# Shaping a nanobody against a bacterial Amphi-Trp protein

The surface this nanobody covers combines one face of a helix, a neighboring strand and nearby loops. It offers aromatic and aliphatic side chains, backbone groups available for hydrogen bonding, and positively charged lysines. The target is a bacterial Amphi-Trp domain-containing protein, possibly shown here as a single domain.

Target sequence: MSQDDKFEFESVQDSRTIQKYLQALQDGFAEGRIVLKSEGSEICLHPGGYMKFEVSVKKKGSENKLAIKVGWKDKSDESPASGTISITS

Starting nanobody: QVQLVESGGGLVQAGGSLRLSCAASESISSLYSMGWFRQAPGPEREFVATINLLADTTYYRNSVKGRFTISRDNAKNTVYLQMNNMKPEDTAVYYCAADKAIVFGPFGNYDYWGQGTQVTVSS

Modelled complex:
Amino acid sequence: MSQDDKFEFESVQDSRTIQKYLQALQDGFAEGRIVLKSEGSEICLHPGGYMKFEVSVKKKGSENKLAIKVGWKDKSDESPASGTISITS
Amino acid sequence: QVQLVESGGGLVQAGGSLRLSCAASESISSLYSMGWFRQAPGPEREFVATINLLADTTYYRNSVKGRFTISRDNAKNTVYLQMNNMKPEDTAVYYCAADKAIVFGPFGNYDYWGQGTQVTVSS
Repeated sequence: MSQDDKFEFESVQDSRTIQKYLQALQDGFAEGRIVLKSEGSEICLHPGGYMKFEVSVKKKGSENKLAIKVGWKDKSDESPASGTISITS
Repeated sequence: QVQLVESGGGLVQAGGSLRLSCAASESISSLYSMGWFRQAPGPEREFVATINLLADTTYYRNSVKGRFTISRDNAKNTVYLQMNNMKPEDTAVYYCAADKAIVFGPFGNYDYWGQGTQVTVSS
């Protein structure tokens, strides 16, 4: 049931290219919208609120892996509170 | 809203060359992917070449590899398609496409499209 909600990609990239992808992700977090696309696959994410931020490193011999995970819940359906009353008189 | 304007189409003899240009209304540093597609008389628009502007990687339809080259000029907000050794089967309307999404791999669905430029290769 997760194929429509799953986006995966891997490649070999140099440091400069990784920096460009990270900058694009930074811009997406600042805007609250991240759209990822590949051949035949697309996902739109709306990061916001307080988010779980995890950094992990695994080092074995000469091999190093860095992983960054960011998790959040989509905003709950807030009924338009503009109909909820603020009273002044 | 990204607007794309193609130019450089026309008539060329088989074996000749053309260079298509696609000018974007926004800086191409704010676009993450651009590409060229074409549609001959017939049902479907087909992939020709794409460039991932983050990774600086290019991808080509097999039938154009070695003959066509996609490139970019950030200062002019322009992406080019150099078409060499052209063949009659290259005859089509060529469309520029672009996207602001973070694109991985060869290409993705594109949100922004130009109006197209006709390329005709005579025998």

Residues are numbered sequentially along each chain, without an antibody numbering scheme. All structures and binding effects here are computed, and none has been tested by experiment.

The binder's CDR3 loop runs along the target's strand at Val35, Leu36 and Lys37, while CDR1 and CDR2 meet the helix at Lys20, Tyr21 and Ala24. Each trial alters the working design, the best one so far, and is judged against it.

## Trial 1: F104Y

The binder's Phe104, in CDR3, lies against the target's Phe7, Phe9, Tyr21 and Leu36, and shares a backbone hydrogen bond with Lys37. Changing it to tyrosine is predicted to impair binding, so phenylalanine stays. The variant has no reliable placement on the target. The added hydroxyl may lack room or a polar partner among these hydrophobic neighbors.

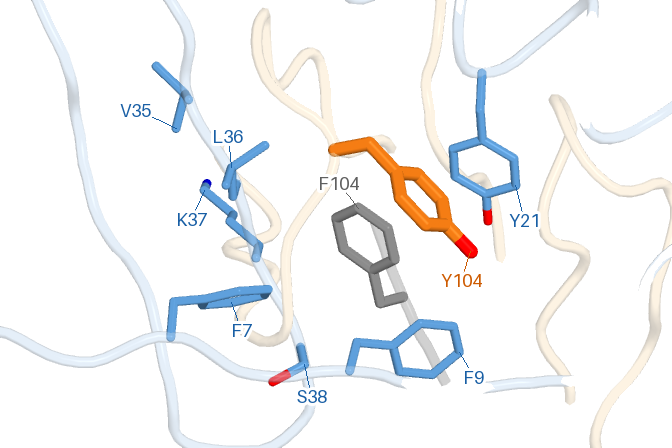
F104Y is overlaid on the earlier pose near target Phe7, Phe9, Tyr21 and Leu36, with the old side chain gray, the new one orange and target residues blue. Here and below, any dashes link polar atoms that lie close in one sampled model; the text follows the consensus of the predictions, so the two can differ.

## Trial 2: L54I + I102R

In the binder's CDR2, Leu54 touches the target's Lys20, Tyr21 and Ala24. In CDR3, Ile102 nestles among target Tyr21, Ala24, Leu25 and Leu36, its backbone hydrogen-bonded to Val35 and Lys37. The modelled interaction gets weaker, and the pair is dropped. No dependable pose emerges. Burying arginine's charge between helix and strand is a plausible cause, though the two substitutions are not separated.

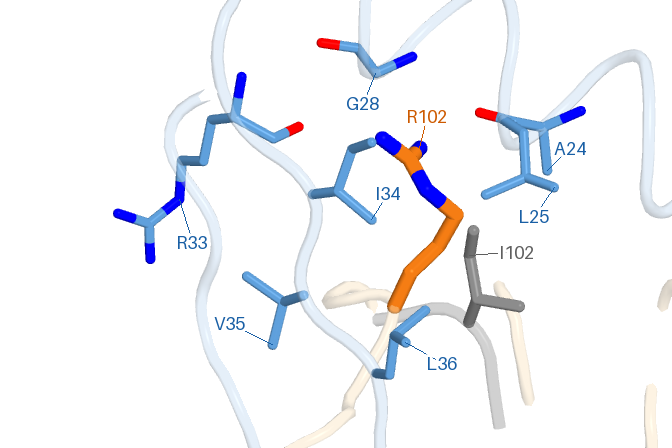
I102R is overlaid on the earlier pose beside target Ala24, Leu25, Val35 and Leu36.

## Trial 3: Y32K + N109G

The binder's Tyr32, in CDR1, rests on the target's Ala24, and Asn109, in CDR3, has a backbone-mediated hydrogen bond with target Lys37. Together these substitutions are predicted to impair binding, and neither is kept. The variant's position on the target is uncertain. Losing the aromatic ring could matter, as could loosening CDR3 with glycine.

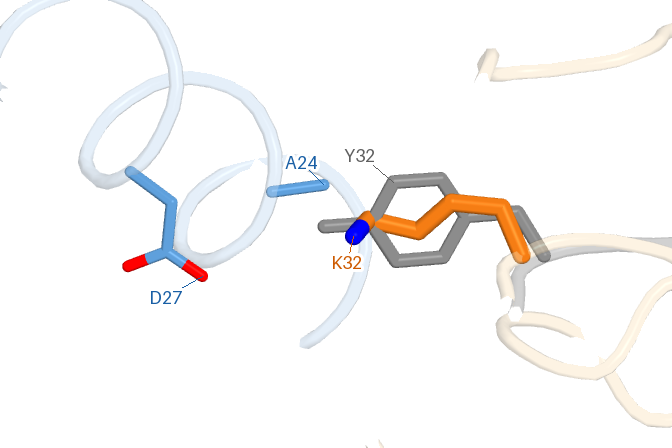
Y32K is shown with target Ala24 and Asp27.

## Trial 4: F107L

The binder's Phe107, in CDR3, meets the target through a backbone hydrogen bond with Glu39. With leucine here, the modelled interaction gets stronger, and the variant becomes the working design. Leu107 leans against target Lys37, while the binder's Pro106 takes over the backbone bond to Glu39. Lysine has a hydrocarbon stem beneath its charged tip, and leucine probably fits well against it.

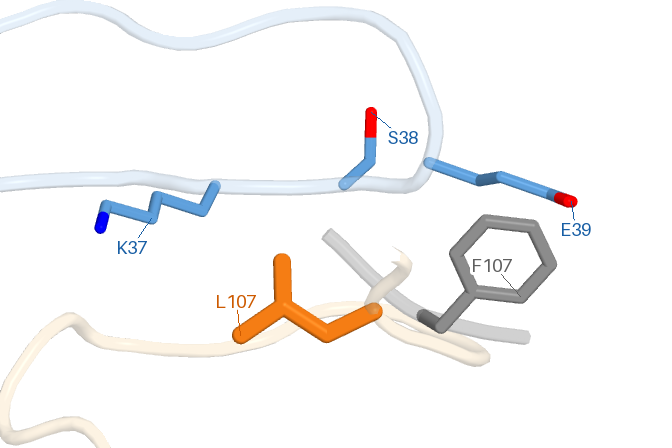
F107L is shown beside target Lys37, Ser38 and Glu39.

## Trial 5: L54E

The binder's Leu54 now contacts Lys20 and Tyr21 on the target helix. Glutamate in its place is predicted to impair binding sharply, and leucine is retained. The variant finds no convincing pose. A nearby lysine might seem to invite an acid, but the binder's Asp56 already pairs with Lys20. Glutamate likely gives up hydrophobic contact while crowding negative charges together.

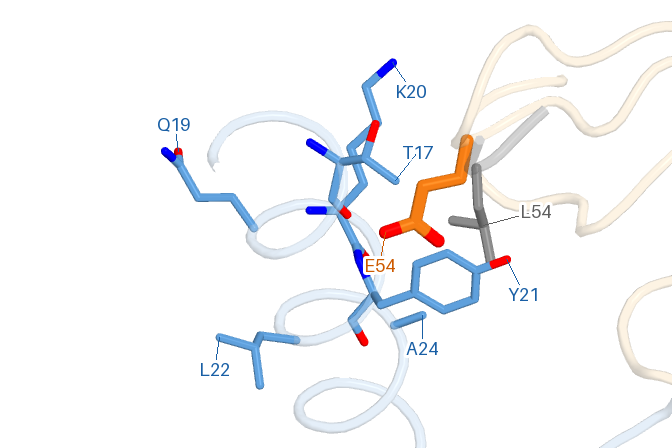
L54E is overlaid on the earlier pose near target Thr17, Lys20, Tyr21 and Ala24.

## Trial 6: S33A + T57S

Neither Ser33 in the binder's CDR1 nor Thr57 in its CDR2 touches the target consistently. The pair is predicted to improve binding, and both join the working design. The new residues also lack steady target contacts, but the binder's Tyr32 gains a hydrogen bond to target Asp27. A subtle repositioning of the loops may be responsible, and neither substitution can be credited alone.

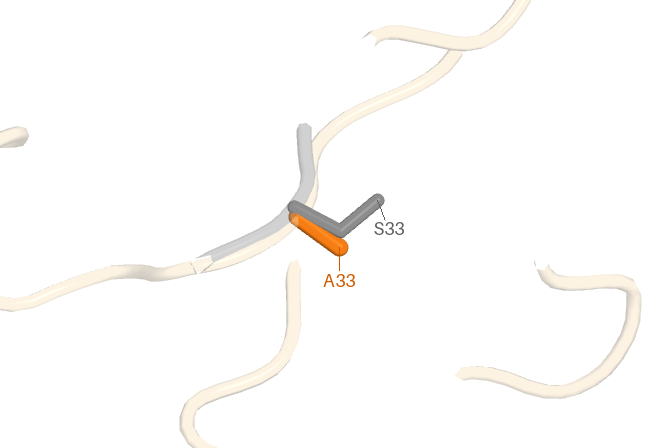
S33A is shown with no target residue close enough to draw.

## Trial 7: I102W + V103Q

The binder's Ile102 sits between the target's helix and strand, and Val103 has a backbone-mediated hydrogen bond with target Tyr21. The modelled interaction gets much weaker with this pair, which is discarded. The complex cannot be modelled with confidence. Tryptophan may be too bulky for isoleucine's space, and glutamine may disturb the adjoining backbone.

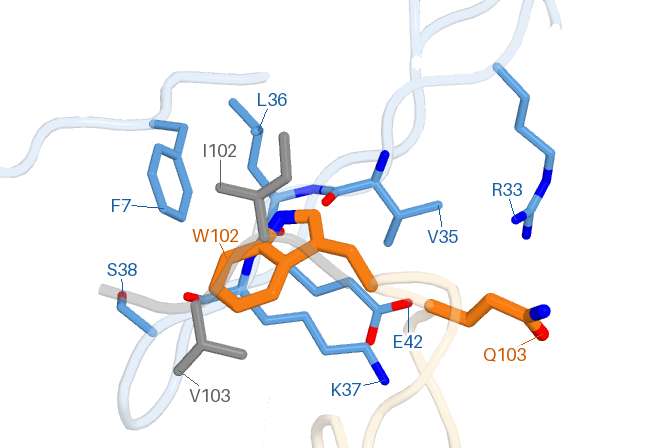
I102W + V103Q is overlaid on the earlier pose near target Phe7, Val35, Leu36 and Lys37.

## Trial 8: F104L

Here leucine replaces the binder's Phe104, whose ring touches target Phe7, Phe9, Tyr21 and Leu36. The substitution is predicted to impair binding greatly and is not adopted. Leu104 keeps the aromatic neighbors and the backbone bond to Lys37 but no longer reaches Leu36. Elsewhere, binder Ala55 meets target Tyr21, and the bond from binder Tyr32 to target Asp27 disappears. Taken with F104Y, this suggests a pocket suited to a full, nonpolar ring.

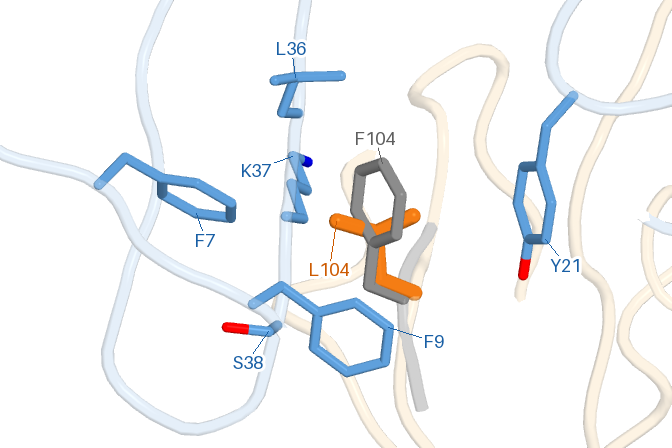
F104L is shown among target Phe7, Phe9, Tyr21 and Leu36.

## Trial 9: L31I

The binder's Leu31, in CDR1, has no consistent contact with the target. Swapping it for its isomer makes the modelled interaction stronger, and isoleucine is carried forward. Ile31 forms no lasting contact either. Binder Tyr32 loses its hydrogen bond to target Asp27, and binder Leu54 loses an intermittent contact with target Ala24. The contacts do not explain this gain.

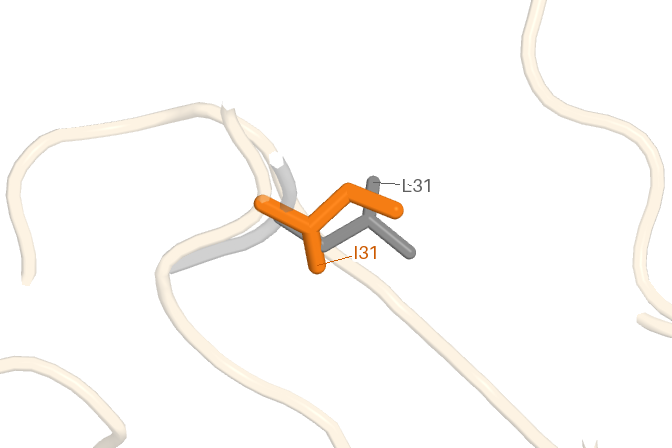
L31I is shown with no target residue near enough to include.

## Trial 10: I102L

The binder's Ile102, which touches target Tyr21, Ala24, Leu25 and Leu36, becomes leucine. The modelled interaction gets weaker, so isoleucine remains. Leu102 preserves the backbone bonds to the strand and the aliphatic contacts but loses Tyr21, while binder Pro106 comes against target Glu39. Since size and hydrophobicity hardly change, shape is the likely reason: isoleucine branches nearer the backbone, which seems to suit this groove.

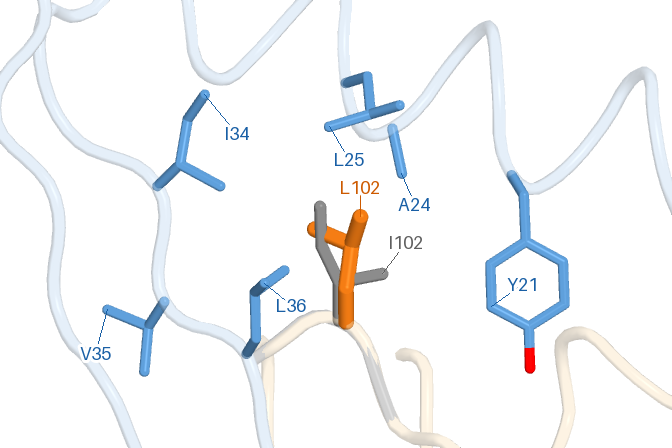
I102L is shown with target Tyr21, Ala24, Leu25 and Leu36.

## Trial 11: A101W

In CDR3, the binder's Ala101 lies against Val35 and Lys37 of the target strand. Tryptophan here is predicted to impair binding severely, and the working design is unchanged. No trustworthy pose results. The large ring probably cannot fit where a methyl group sits, and may push apart the backbones that pair beside it.

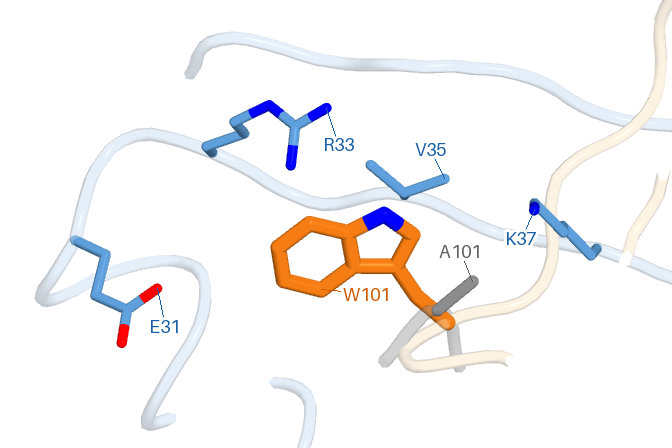
A101W is overlaid on the earlier pose near target Arg33, Val35 and Lys37.

## Trial 12: L107N + D111P

Both of these binder CDR3 residues engage the target's Lys37, Leu107 by nonpolar contact and Asp111 by a salt bridge. Replacing them weakens the modelled interaction, and both originals stay. Asn107 still touches Lys37 and adds a hydrogen bond, and binder Asn109 forms a backbone-mediated one. However, Pro111 has no steady target contact, and binder Asp99 fits less closely against the lysine. The new hydrogen bonds may not repay the lost charge pair, though proline could also distort the loop.

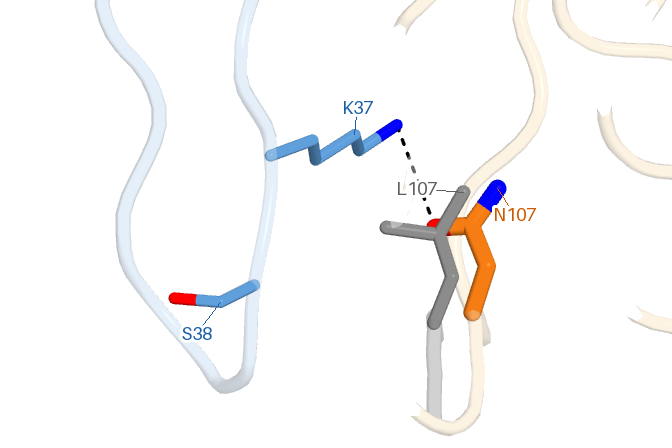
L107N is shown beside target Lys37 and Ser38.

## Trial 13: D99Q

The binder's Asp99, in CDR3, lies against target Lys37 and forms a salt bridge with it. Glutamine is predicted to impair binding and is set aside. Gln99 still touches the lysine, but the salt bridge is gone. This suggests that negative charge matters here, even with the binder's Asp111 still present.

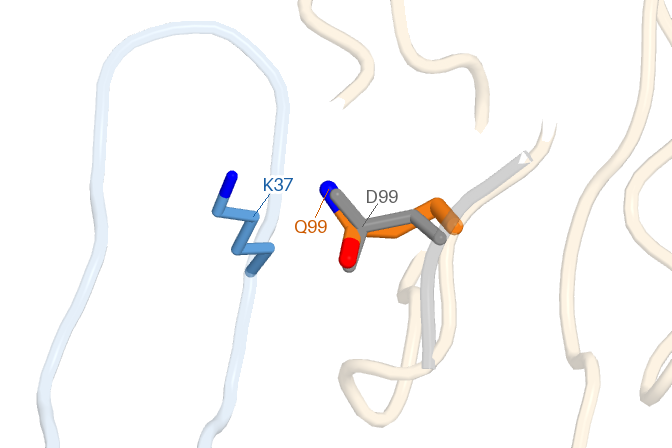
D99Q is shown next to target Lys37.

## Trial 14: N52D + L54I

In the binder's CDR2, Asn52 hydrogen-bonds to target Tyr21, and Leu54 rests against Lys20 and Tyr21. The modelled interaction gets weaker, and the pair is not retained. Ile54 keeps leucine's contacts, but Asp52 only grazes Tyr21. Also lost are the salt bridge from binder Asp56 to target Lys20 and the hydrogen bond from binder Val103 to Tyr21. Either substitution could have unsettled this polar network.

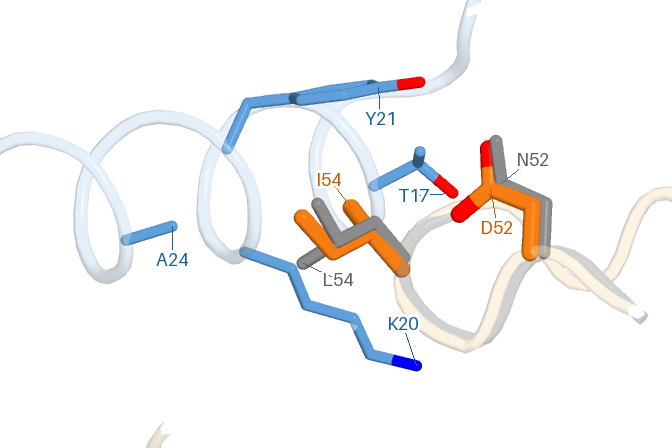
N52D + L54I is shown with target Thr17, Lys20, Tyr21 and Ala24.

## Trial 15: Y32V

The binder's Tyr32, whose side chain covers target Ala24, becomes valine. This is predicted to impair binding, so tyrosine is kept. Val32 makes no sustained contact with the target, and is probably too short to reach the helix.

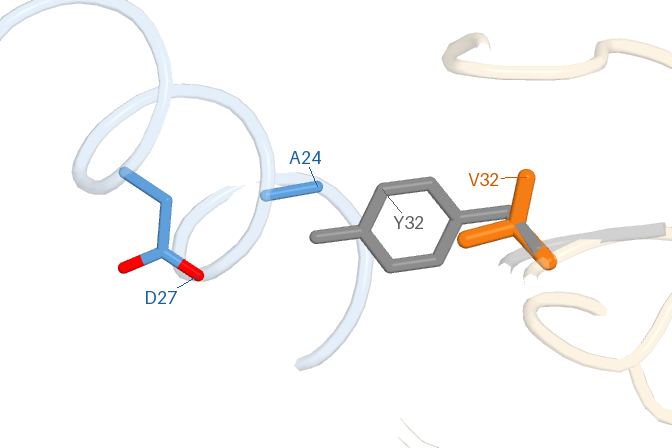
Y32V is shown near target Ala24 and Asp27.

## Trial 16: L54F + D99S

The binder's Leu54 contacts target Lys20 and Tyr21, while Asp99 pairs with target Lys37. With both replaced, the modelled interaction gets far weaker, and neither substitution is kept. The binding pose becomes uncertain. Serine removes the charge that D99Q suggested is useful, and phenylalanine may crowd the helix, but their shares cannot be separated.

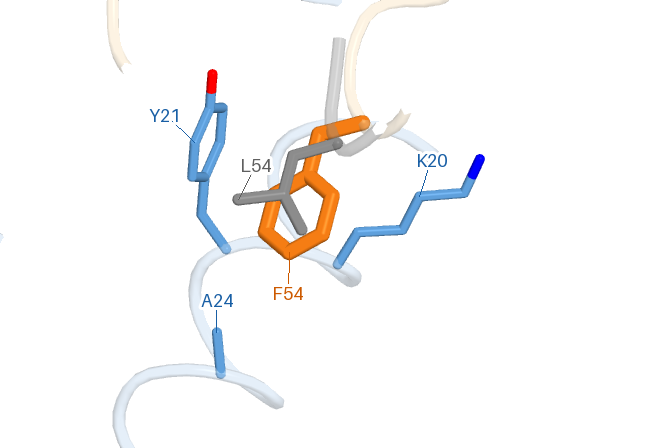
L54F is shown beside target Lys20, Tyr21 and Ala24.

## The resulting design

The best design overall carries L31I + S33A + T57S + F107L. It is predicted to bind much better than the starting nanobody, and its modelled interface is moderately confident. Among the substituted residues, only Leu107 steadily touches the target.

Final nanobody: QVQLVESGGGLVQAGGSLRLSCAASESISSIYAMGWFRQAPGPEREFVATINLLADSTYYRNSVKGRFTISRDNAKNTVYLQMNNMKPEDTAVYYCAADKAIVFGPLGNYDYWGQGTQVTVSS

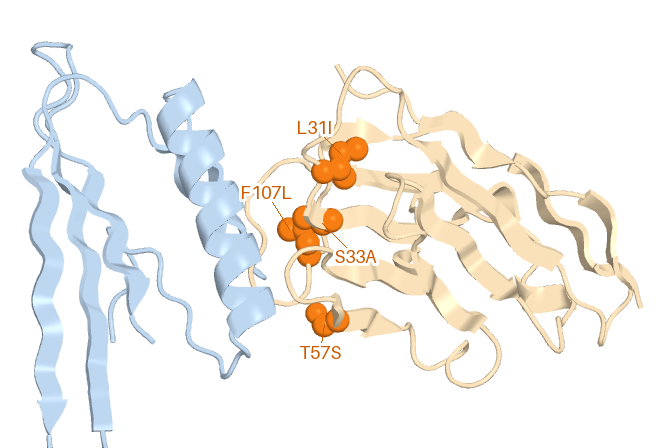
The whole final complex is shown with the target pale blue, the binder pale orange and side chains that differ from the start as orange spheres.

## What this target wants from a binder

The predictions favor a CDR3 that pairs its backbone with the target strand and fits precisely into the adjoining hydrophobic surface. On the binder, that means a small residue at 101, isoleucine at 102 between helix and strand, and phenylalanine at 104 against target Phe7, Phe9, Tyr21 and Leu36.

The target's Lys37 appears best served by both charge and nonpolar contact, with binder aspartates at 99 and 111 and leucine at 107. Along the target helix, the models favor keeping the binder's Tyr32 over Ala24, Leu54 against Lys20 and Tyr21, Asn52 bonded to Tyr21, and Asp56 paired with Lys20. The evidence for positions 52 and 111 comes from combined substitutions, and 56 was never varied.

The predictions argue against bulk at binder position 101, even conservative swaps at 102 and 104, an acid at 54, a short side chain at 32, and neutralizing the partners of target Lys37. They leave room for modest changes just outside the contact surface, where the benefit may be indirect.